# Reading a nanobody interface on a Moorena DUF4168 protein

The starting design was a 124-residue nanobody modelled against a DUF4168 domain-containing protein from an unclassified Moorena, possibly just one domain of it.

Target: MVGCSSSPDPDPTAAIPTVASSEVKSQELKNYAKAVLAIDQNRQGVYEDIQELTKDKDKIVPEINCTQVKTIAALRRNIRDLAVNYCNRSKTIAESHDLTISRFNSITVSAQSDQKLQRRIHNELVRLQQN

Starting nanobody: QVQLVESGGSLVQPGGSLRLSCAASGRTSIIYAMGWFRQAPGKEREFVAAIRWISGSTNYADSAKGRFTLSRDNTKNTVYLQMNSLKPDDTAVYYCAAEDLFKGLGSLPSYDYWGQGTQVTVSS

Folding the sequences together gives this model.
Amino acid sequence: MVGCSSSPDPDPTAAIPTVASSEVKSQELKNYAKAVLAIDQNRQGVYEDIQELTKDKDKIVPEINCTQVKTIAALRRNIRDLAVNYCNRSKTIAESHDLTISRFNSITVSAQSDQKLQRRIHNELVRLQQN
Amino acid sequence: QVQLVESGGSLVQPGGSLRLSCAASGRTSIIYAMGWFRQAPGKEREFVAAIRWISGSTNYADSAKGRFTLSRDNTKNTVYLQMNSLKPDDTAVYYCAAEDLFKGLGSLPSYDYWGQGTQVTVSS
């Protein structure tokens, strides 16, 4: 399943602007981490629903990327409906934490290559899950 | 950026138990979830179990429920798959996989890092 680890093909929806770690202030970082955790709660439930639908035929939950509409359009109807709902809810959740979906995506993409930002986000996720 | 090393694969008798380990190294702060997949000869790779790295929440394939248990040791960046009541159908190469927290925009789980695999053989 994980076979495309090389540089991705050009994708018009993949041109997401990056931000430096210093441009993500503490409150925005906290909001981002809260959004990630809230999306994850929905994400796990949707994943389990799709896993149930795939258990006898596909065996593996397919890769579903909300920014790559073609990965969603290729899914069987009942799986596709769950994926579309998940993507729409994820956008709403990010917005409810004072992030546009564009800003949420920029922090996510920037963290892929910025180790300082990665550590800041990781640390915040850990703090939020401790009482 | 993350290296995963599996261990613990062995030959066991039906009904036996085995514990697999997967140790993560490198930029482990990017790990959101770790899991196990397996692939028998001539079959597609299939999901076995996954654990969210920070919270410890787990999910299992139906074939694993009730027989396999995932756990983690955060001090060693290691997950364990305890496999009980093993059957010949469990014979496969078992792969550890890890999900990158930052790989996309609210995507459903996808596994970006993979180990080399460890062979589990269940036969008399």
């Amino acid at each position: 399943m994980v076979g495309c680890s090389s540089s991705p093909d050009p994708d018009p929806t993949a041109a997401i602007p990056t931000v430096a770690s210093s441009e993500v202030k503490s409150q925005e970082l906290k909001n981002y981490a809260k959004a990630v955790l809230a999306i994850d709660q929905n994400r796990q439930g949707v994943y389990e629903d799709i896993q149930e639908l795939t258990k006898d035929k596909d065996k593996i939950v397919p890769e579903i990327n909300c920014t790559q509409v073609k990965t969603i359009a290729a899914l069987r109807r009942n799986i596709r409906d769950l994926a579309v709902n998940y993507c729409n809810r994820s956008k709403t959740i990010a917005e409810s934490h004072d992030l546009t979906i564009s800003r949420f995506n920029s922090i996510t993409v920037s963290a892929q290559s910025d180790q300082k930002l990665q550590r800041r986000i990781h640390n915040e996720l850990v703090r939020l899950q401790q009482n | 950026q993350v290296q995963l090393v599996e261990s613990g694969g062995s030959l066991v008798q039906p009904g036996g138990s085995l514990r697999l380990s997967c140790a993560a190294s490198g930029r482990t702060s990017i790990i959101y979830a770790m899991g196990w997949f397996r692939q028998a000869p001539g079959k597609e790779r299939e999901f076995v179990a996954a654990i969210r790295w920070i919270s410890g929440s787990t999910n299992y394939a139906d074939s694993a429920k009730g027989r396999f248990t995932l756990s983690r040791d955060n001090t060693k960046n290691t997950v364990y798959l305890q496999m009980n009541s093993l059957k010949p159908d469990d014979t496969a190469v078992y792969y550890c996989a890890a999900e990158d927290l930052f790989k996309g925009l609210g995507s459903l789980p996808s596994y970006d890092y993979w180990g080399q695999g460890t062979q589990v053989t269940v036969s008399s």

Numbering is sequential along each chain, without an antibody scheme. CDR3 lay against target R43, Y47, I64 and Y86 and reached A111 and I121, while CDR1 and CDR2 met D40 and the helix carrying Q118 and H122. Every structure here, and every gain, loss or tie, is a computational estimate rather than a measurement.

Replaced residues are always the nanobody's, and their contact partners the target's. Each variant was built on, and compared with, the baseline, meaning the best design so far.

## 1. R52K and P109K

R52 formed a salt bridge with target D40, and CDR3's P109 rested on R43 and Y47. The pair came out roughly affinity-neutral in the prediction and was set aside. K52 kept the bridge and K109 reached I60, V61 and E63, but the pose shifted and other contacts lapsed, perhaps cancelling any gain.

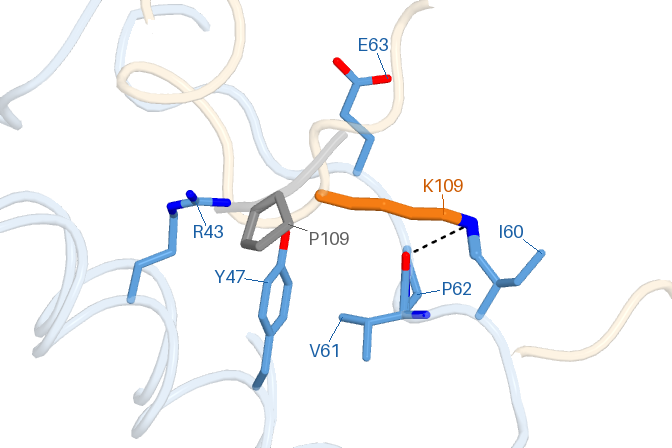
P109K near target Y47, V61 and E63, with the old side chain gray, the new one orange and target residues blue. These views use one predicted model apiece and draw its polar contacts as dashes; the text counts only contacts that most of the models share.

## 2. I30S, R52W and P109F

CDR1's I30 touched target Q118, R52 paired with D40, and P109 met R43 and Y47. The modelled affinity rose, making this the baseline. S30 still touched Q118, W52 lay against Q44 and Y47, and F109 nestled among Y47, I50, V61 and I64. Burying that hydrophobic patch plausibly outweighed the lost salt bridge, though no replacement was isolated.

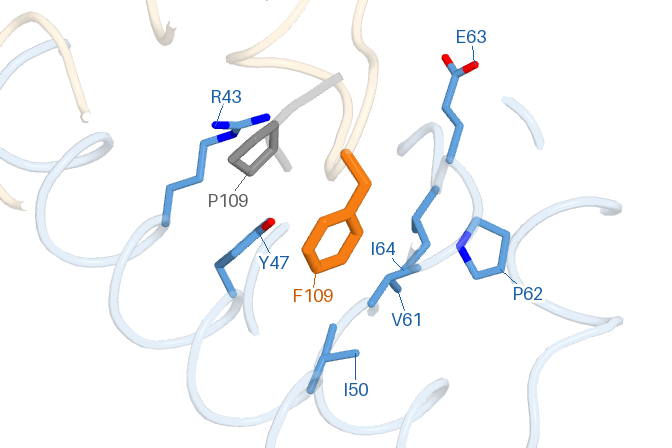
P109F beside target Y47, I50, V61 and I64.

## 3. G106S and F109P

G106 hydrogen-bonded backbone to backbone with target C66, and F109 covered the hydrophobic patch. According to the prediction, the variant held the target less well. S106 preserved its bond, while proline reached only Y47, so lost packing was the likelier cause.

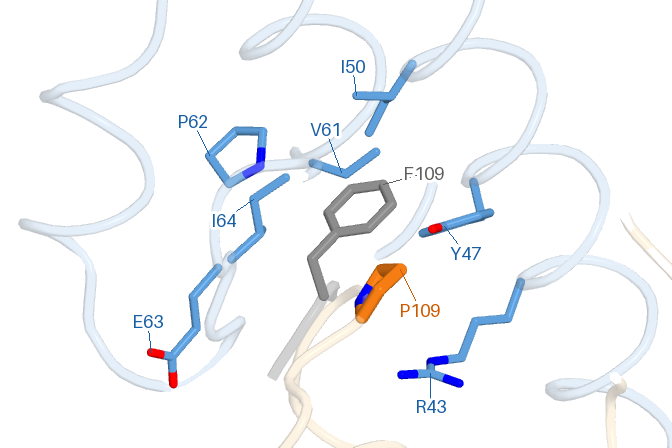
F109P beside target Y47, V61 and I64.

## 4. F109R, S110R and Y111N

F109 occupied the patch, S110 touched target E63, and Y111 had no stable partner. Weaker binding was computed. None of the new residues held a lasting contact, suggesting that nothing replaced the ring's packing.

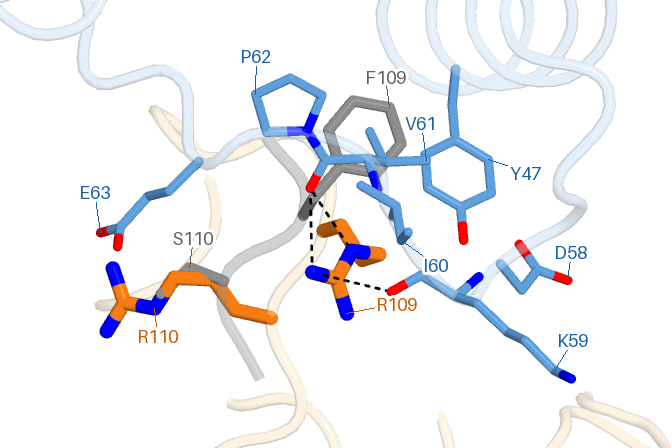
F109R and S110R near target Y47, V61 and E63.

## 5. S29Q and F109K

CDR1's S29 hydrogen-bonded to target Q118 and touched H122, while F109 sat in the patch. The predicted outcome was a large loss of affinity. Q29 met R119 and H122 without that bond, and K109 touched only E63, probably leaving the hydrophobic surface poorly covered.

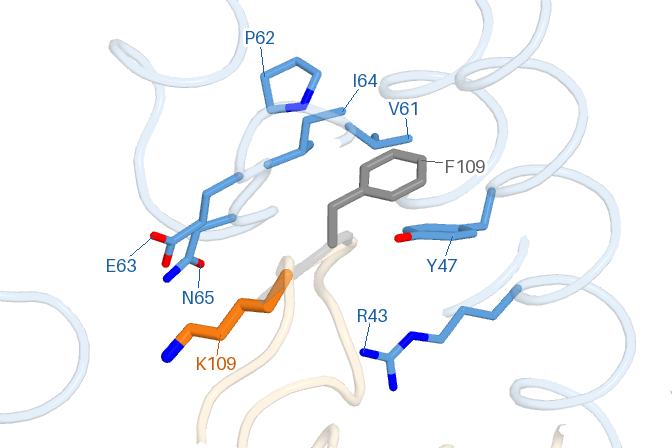
F109K near target Y47, E63 and I64.

## 6. S55N and F102H

CDR2's S55 hydrogen-bonded to target Q44, and CDR3's F102 lay against T108, A111, Q118 and I121. Bearing these replacements, the nanobody was expected to bind far less strongly. No reliable pose emerged, so contacts cannot explain it, although histidine may be too polar for that site.

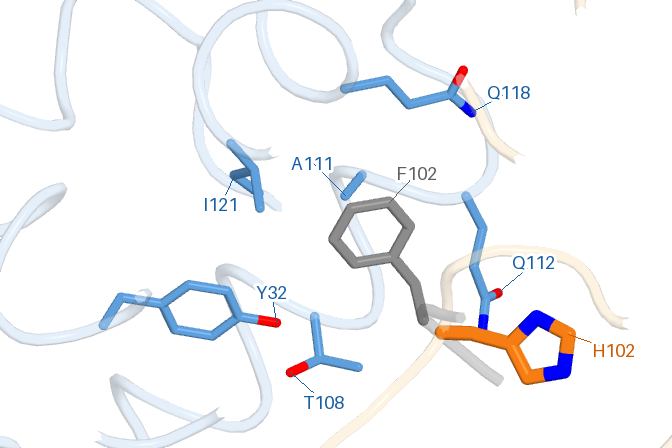
F102H near target T108, A111, Q118 and I121.

## 7. F102L and F109M

These phenylalanines covered separate target patches, around I121 and Y47. The prediction marked the pair as strongly affinity-reducing, again without a trustworthy pose. Both replacements were hydrophobic, hinting that shape mattered at one site or both.

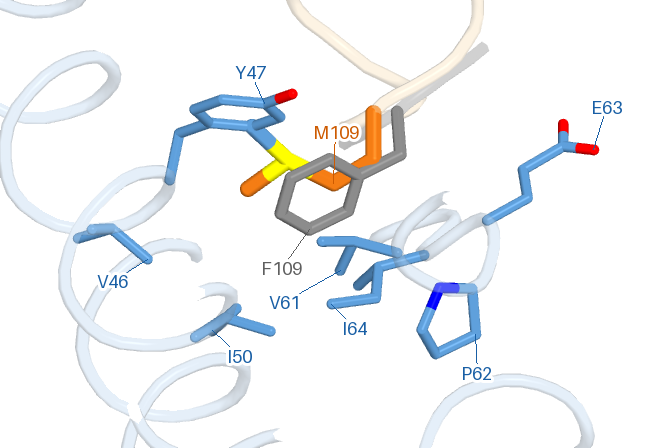
F109M near target Y47, V61 and I64.

## 8. S29D and Y32G

S29 met target Q118 and H122, while nanobody Y32 hydrogen-bonded to D40 and leaned on R43. Modelled affinity ended up much higher, and this became the baseline. D29 formed a salt bridge with R119, G32 only grazed R43, and nanobody W52 now contacted R43. Either the charge pair or the freed space could have helped.

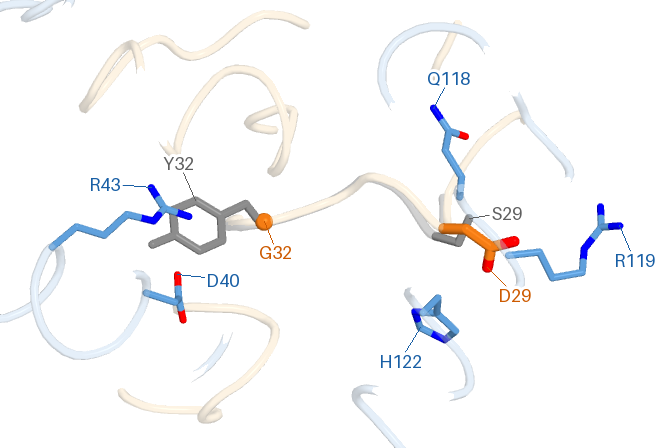
S29D and Y32G with target D40, R43, R119 and H122.

## 9. G106R and F109A

G106 bonded to target C66, and F109 touched V46, Y47, I50, V61 and I64. By the prediction, the variant held on about equally well, so the baseline stayed. A109 retained only Y47 and V61. R106 kept its backbone bond, hydrogen-bonded to T67 and touched T108 and V109, possibly compensating.

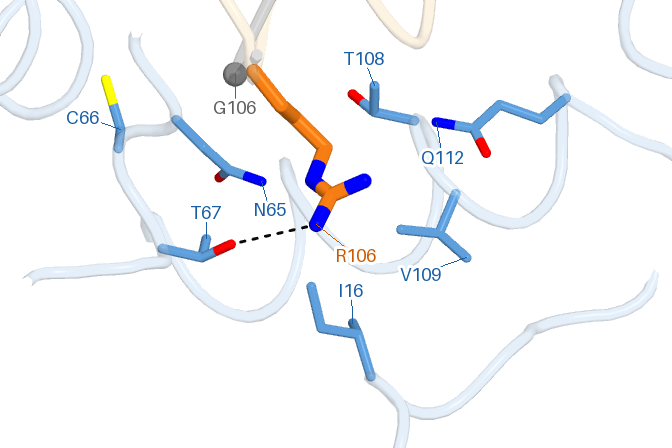
G106R near target C66, T67, T108 and V109.

## 10. D29N and K103I

D29 paired with target R119, and CDR3's K103 just brushed Q112. Tighter binding was computed, giving a new baseline. N29 gave up the salt bridge but kept Q118 and H122, I103 settled against Q112, and nanobody G104 gained a backbone hydrogen bond to R43. A better-seated CDR3 may explain the gain.

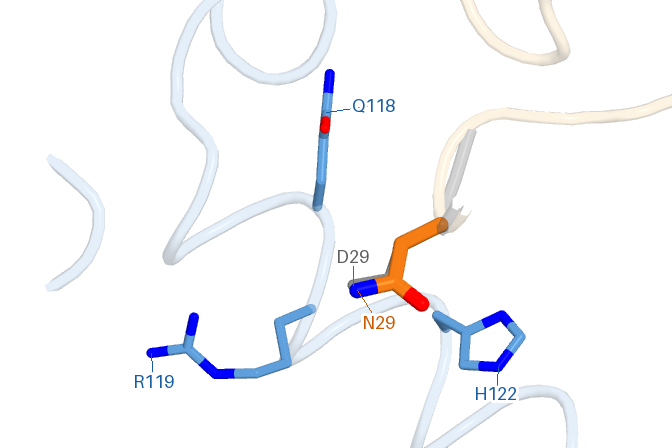
D29N beside target Q118, R119 and H122.

## 11. R27N and N59W

CDR1's R27 hydrogen-bonded to target S113's backbone and touched Q115, while CDR2's N59 met Y47 and bonded to E48. A loss of affinity was predicted. N27 bonded to Q118 and W59 to Q51, but framework contacts with target D58 and I60 disappeared, perhaps displaced by the bulky tryptophan.

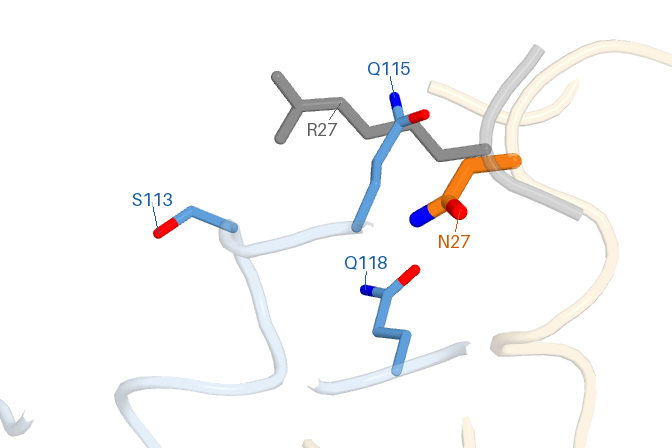
R27N near target S113, Q115 and Q118.

## 12. E99L and F109H

CDR3's E99 formed a salt bridge with target R43, and F109 filled its patch. With both replaced, the nanobody was modelled as binding much less strongly. L99 touched R43 without complementing its charge, and H109 offered only a backbone hydrogen bond to Y47. Either loss could have been costly.

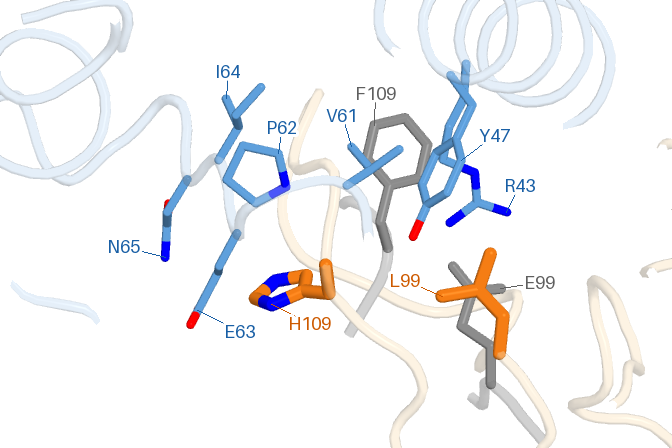
F109H and E99L near target R43, Y47 and I64.

## 13. I54S, S55H and I103T

CDR2's I54 lay against target D40 and Q129, S55 bonded to Q44, and I103 touched Q112. The set was predicted to be sharply affinity-reducing. S54 hydrogen-bonded to D40, H55 moved to Q41, and T103 hardly reached Q112. The new polar contact apparently could not repay the lost packing and Q44 bond.

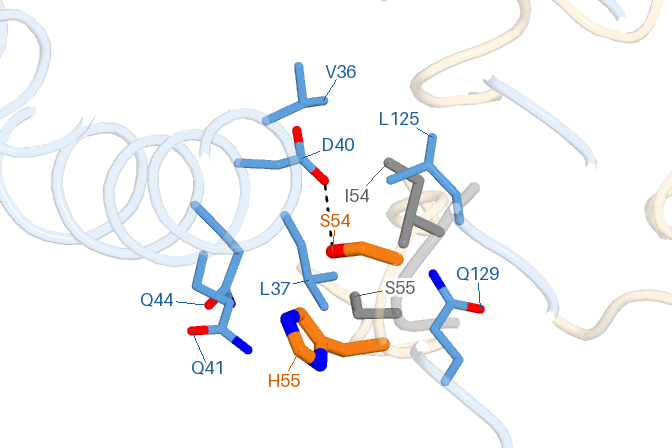
I54S and S55H near target D40, Q41, Q44 and Q129.

## 14. F109K and S110R

F109 sat in the patch, with S110 against target E63. Affinity appeared lower in the model. R110 gained a salt bridge with E63, but K109 kept only Y47 and framework contacts with I60 vanished. The charge pair seemingly could not offset that.

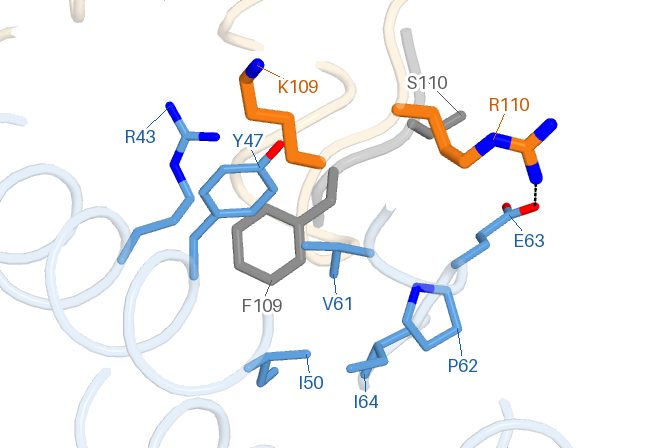
F109K and S110R near target Y47, V61 and E63.

## 15. G106N and S110R

G106 bonded to target C66, and S110 touched E63. The prediction left the nanobody no better or worse at holding on, and neither replacement was kept. Both contacts survived, suggesting tolerant positions and pointing to F109K as the previous variant's likelier problem.

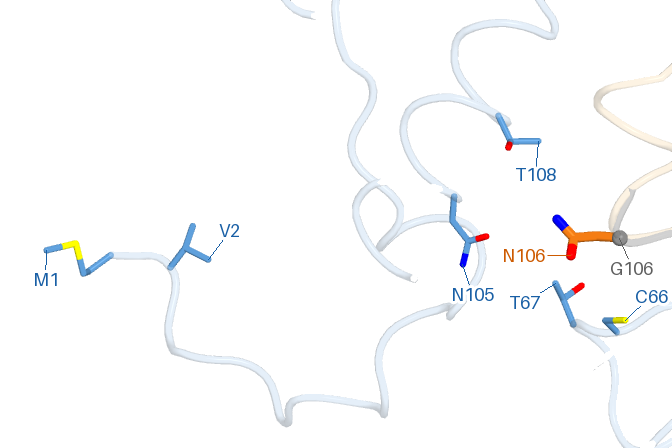
G106N near target C66, T67 and T108.

## 16. N29S and F109P

N29 touched target Q118 and H122, and F109 covered V46, Y47, V61 and I64. The computed binding was weaker. S29 hydrogen-bonded to Q118, but proline scarcely met Y47, again suggesting a cost for vacating the patch.

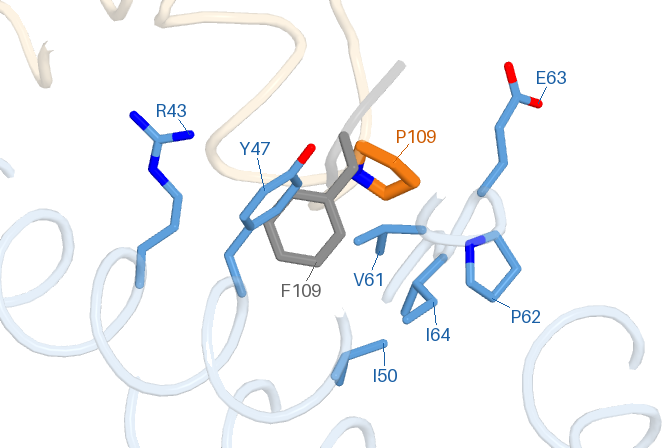
F109P near target Y47, V61 and I64.

## 17. N29D and L105F

N29 lay against target Q118 and H122, while CDR3's L105 touched V36 and I39 and bonded through its backbone to Y86. Predicted affinity fell steeply. D29 regained R119, and F105 reached target F104, but the Y86 bond and nanobody G104's bond to R43 were lost. Since an earlier baseline carried D29, crowding by F105 seemed likelier.

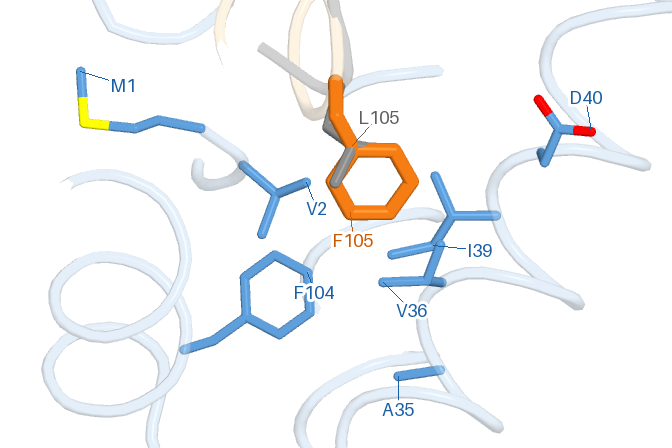
L105F near target V36, I39 and F104.

## 18. N59Y and L108H

N59 met target Y47 and E48, while CDR3's L108 touched R43, I64 and Y86 and paired its backbone with I64. Carrying these replacements, the nanobody was expected to bind far more weakly. Y59 merely touched E48, H108 only E63, and framework contacts with K57 and D58 lapsed. Histidine probably suited the leucine's niche poorly, though Y59 may have contributed.

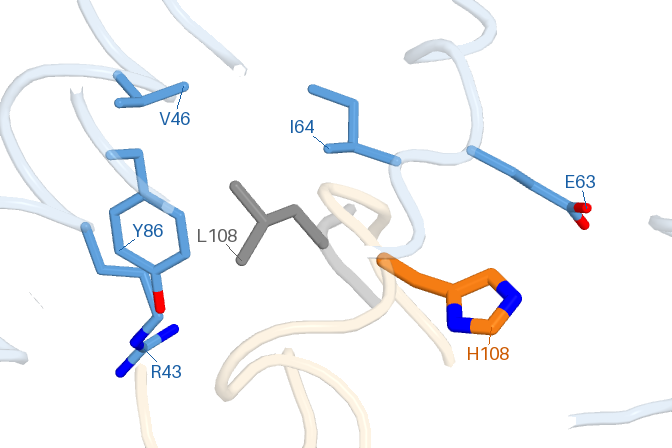
L108H near target R43, E63, I64 and Y86.

## The best design and what the target wants

Variant 10 was best overall, carrying S29N, I30S, Y32G, R52W, K103I and P109F. It was predicted to bind far better than the start, with a confidently modelled interface.

Final nanobody: QVQLVESGGSLVQPGGSLRLSCAASGRTNSIGAMGWFRQAPGKEREFVAAIWWISGSTNYADSAKGRFTLSRDNTKNTVYLQMNSLKPDDTAVYYCAAEDLFIGLGSLFSYDYWGQGTQVTVSS

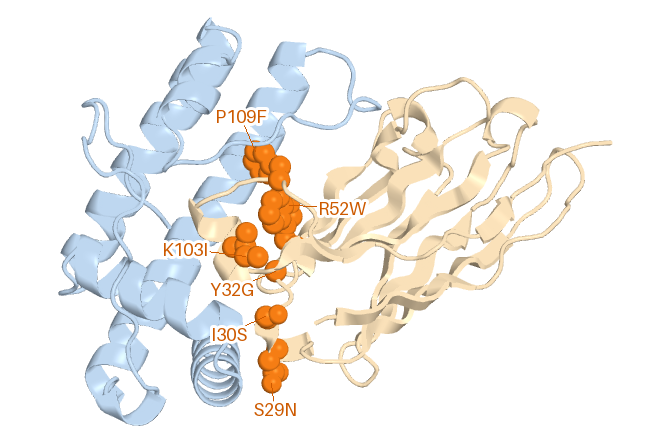
The final complex, with the target pale blue, the nanobody pale orange and changed side chains as orange spheres.

Because replacements came in groups, preferences at single positions remain inferences. The predictions favored a hydrophobic CDR3, with F109 over target V46, Y47, V61 and I64, F102 against A111 and I121, and leucines at 105 and 108 to fit their niches and preserve backbone bonds. They also favored E99 opposite target R43, I103 against Q112, and W52, I54 and S55 in CDR2. CDR1 did well with N29 and G32, while nanobody positions 106 and 110 tolerated larger polar residues.

The predictions argued against proline, histidine or positive charge in place of F109, although alanine broke even alongside G106R. They also discouraged bulky aromatics at nanobody position 59, disturbing the framework's hold on target K57 to I60, and giving up hydrophobic packing to gain a salt bridge.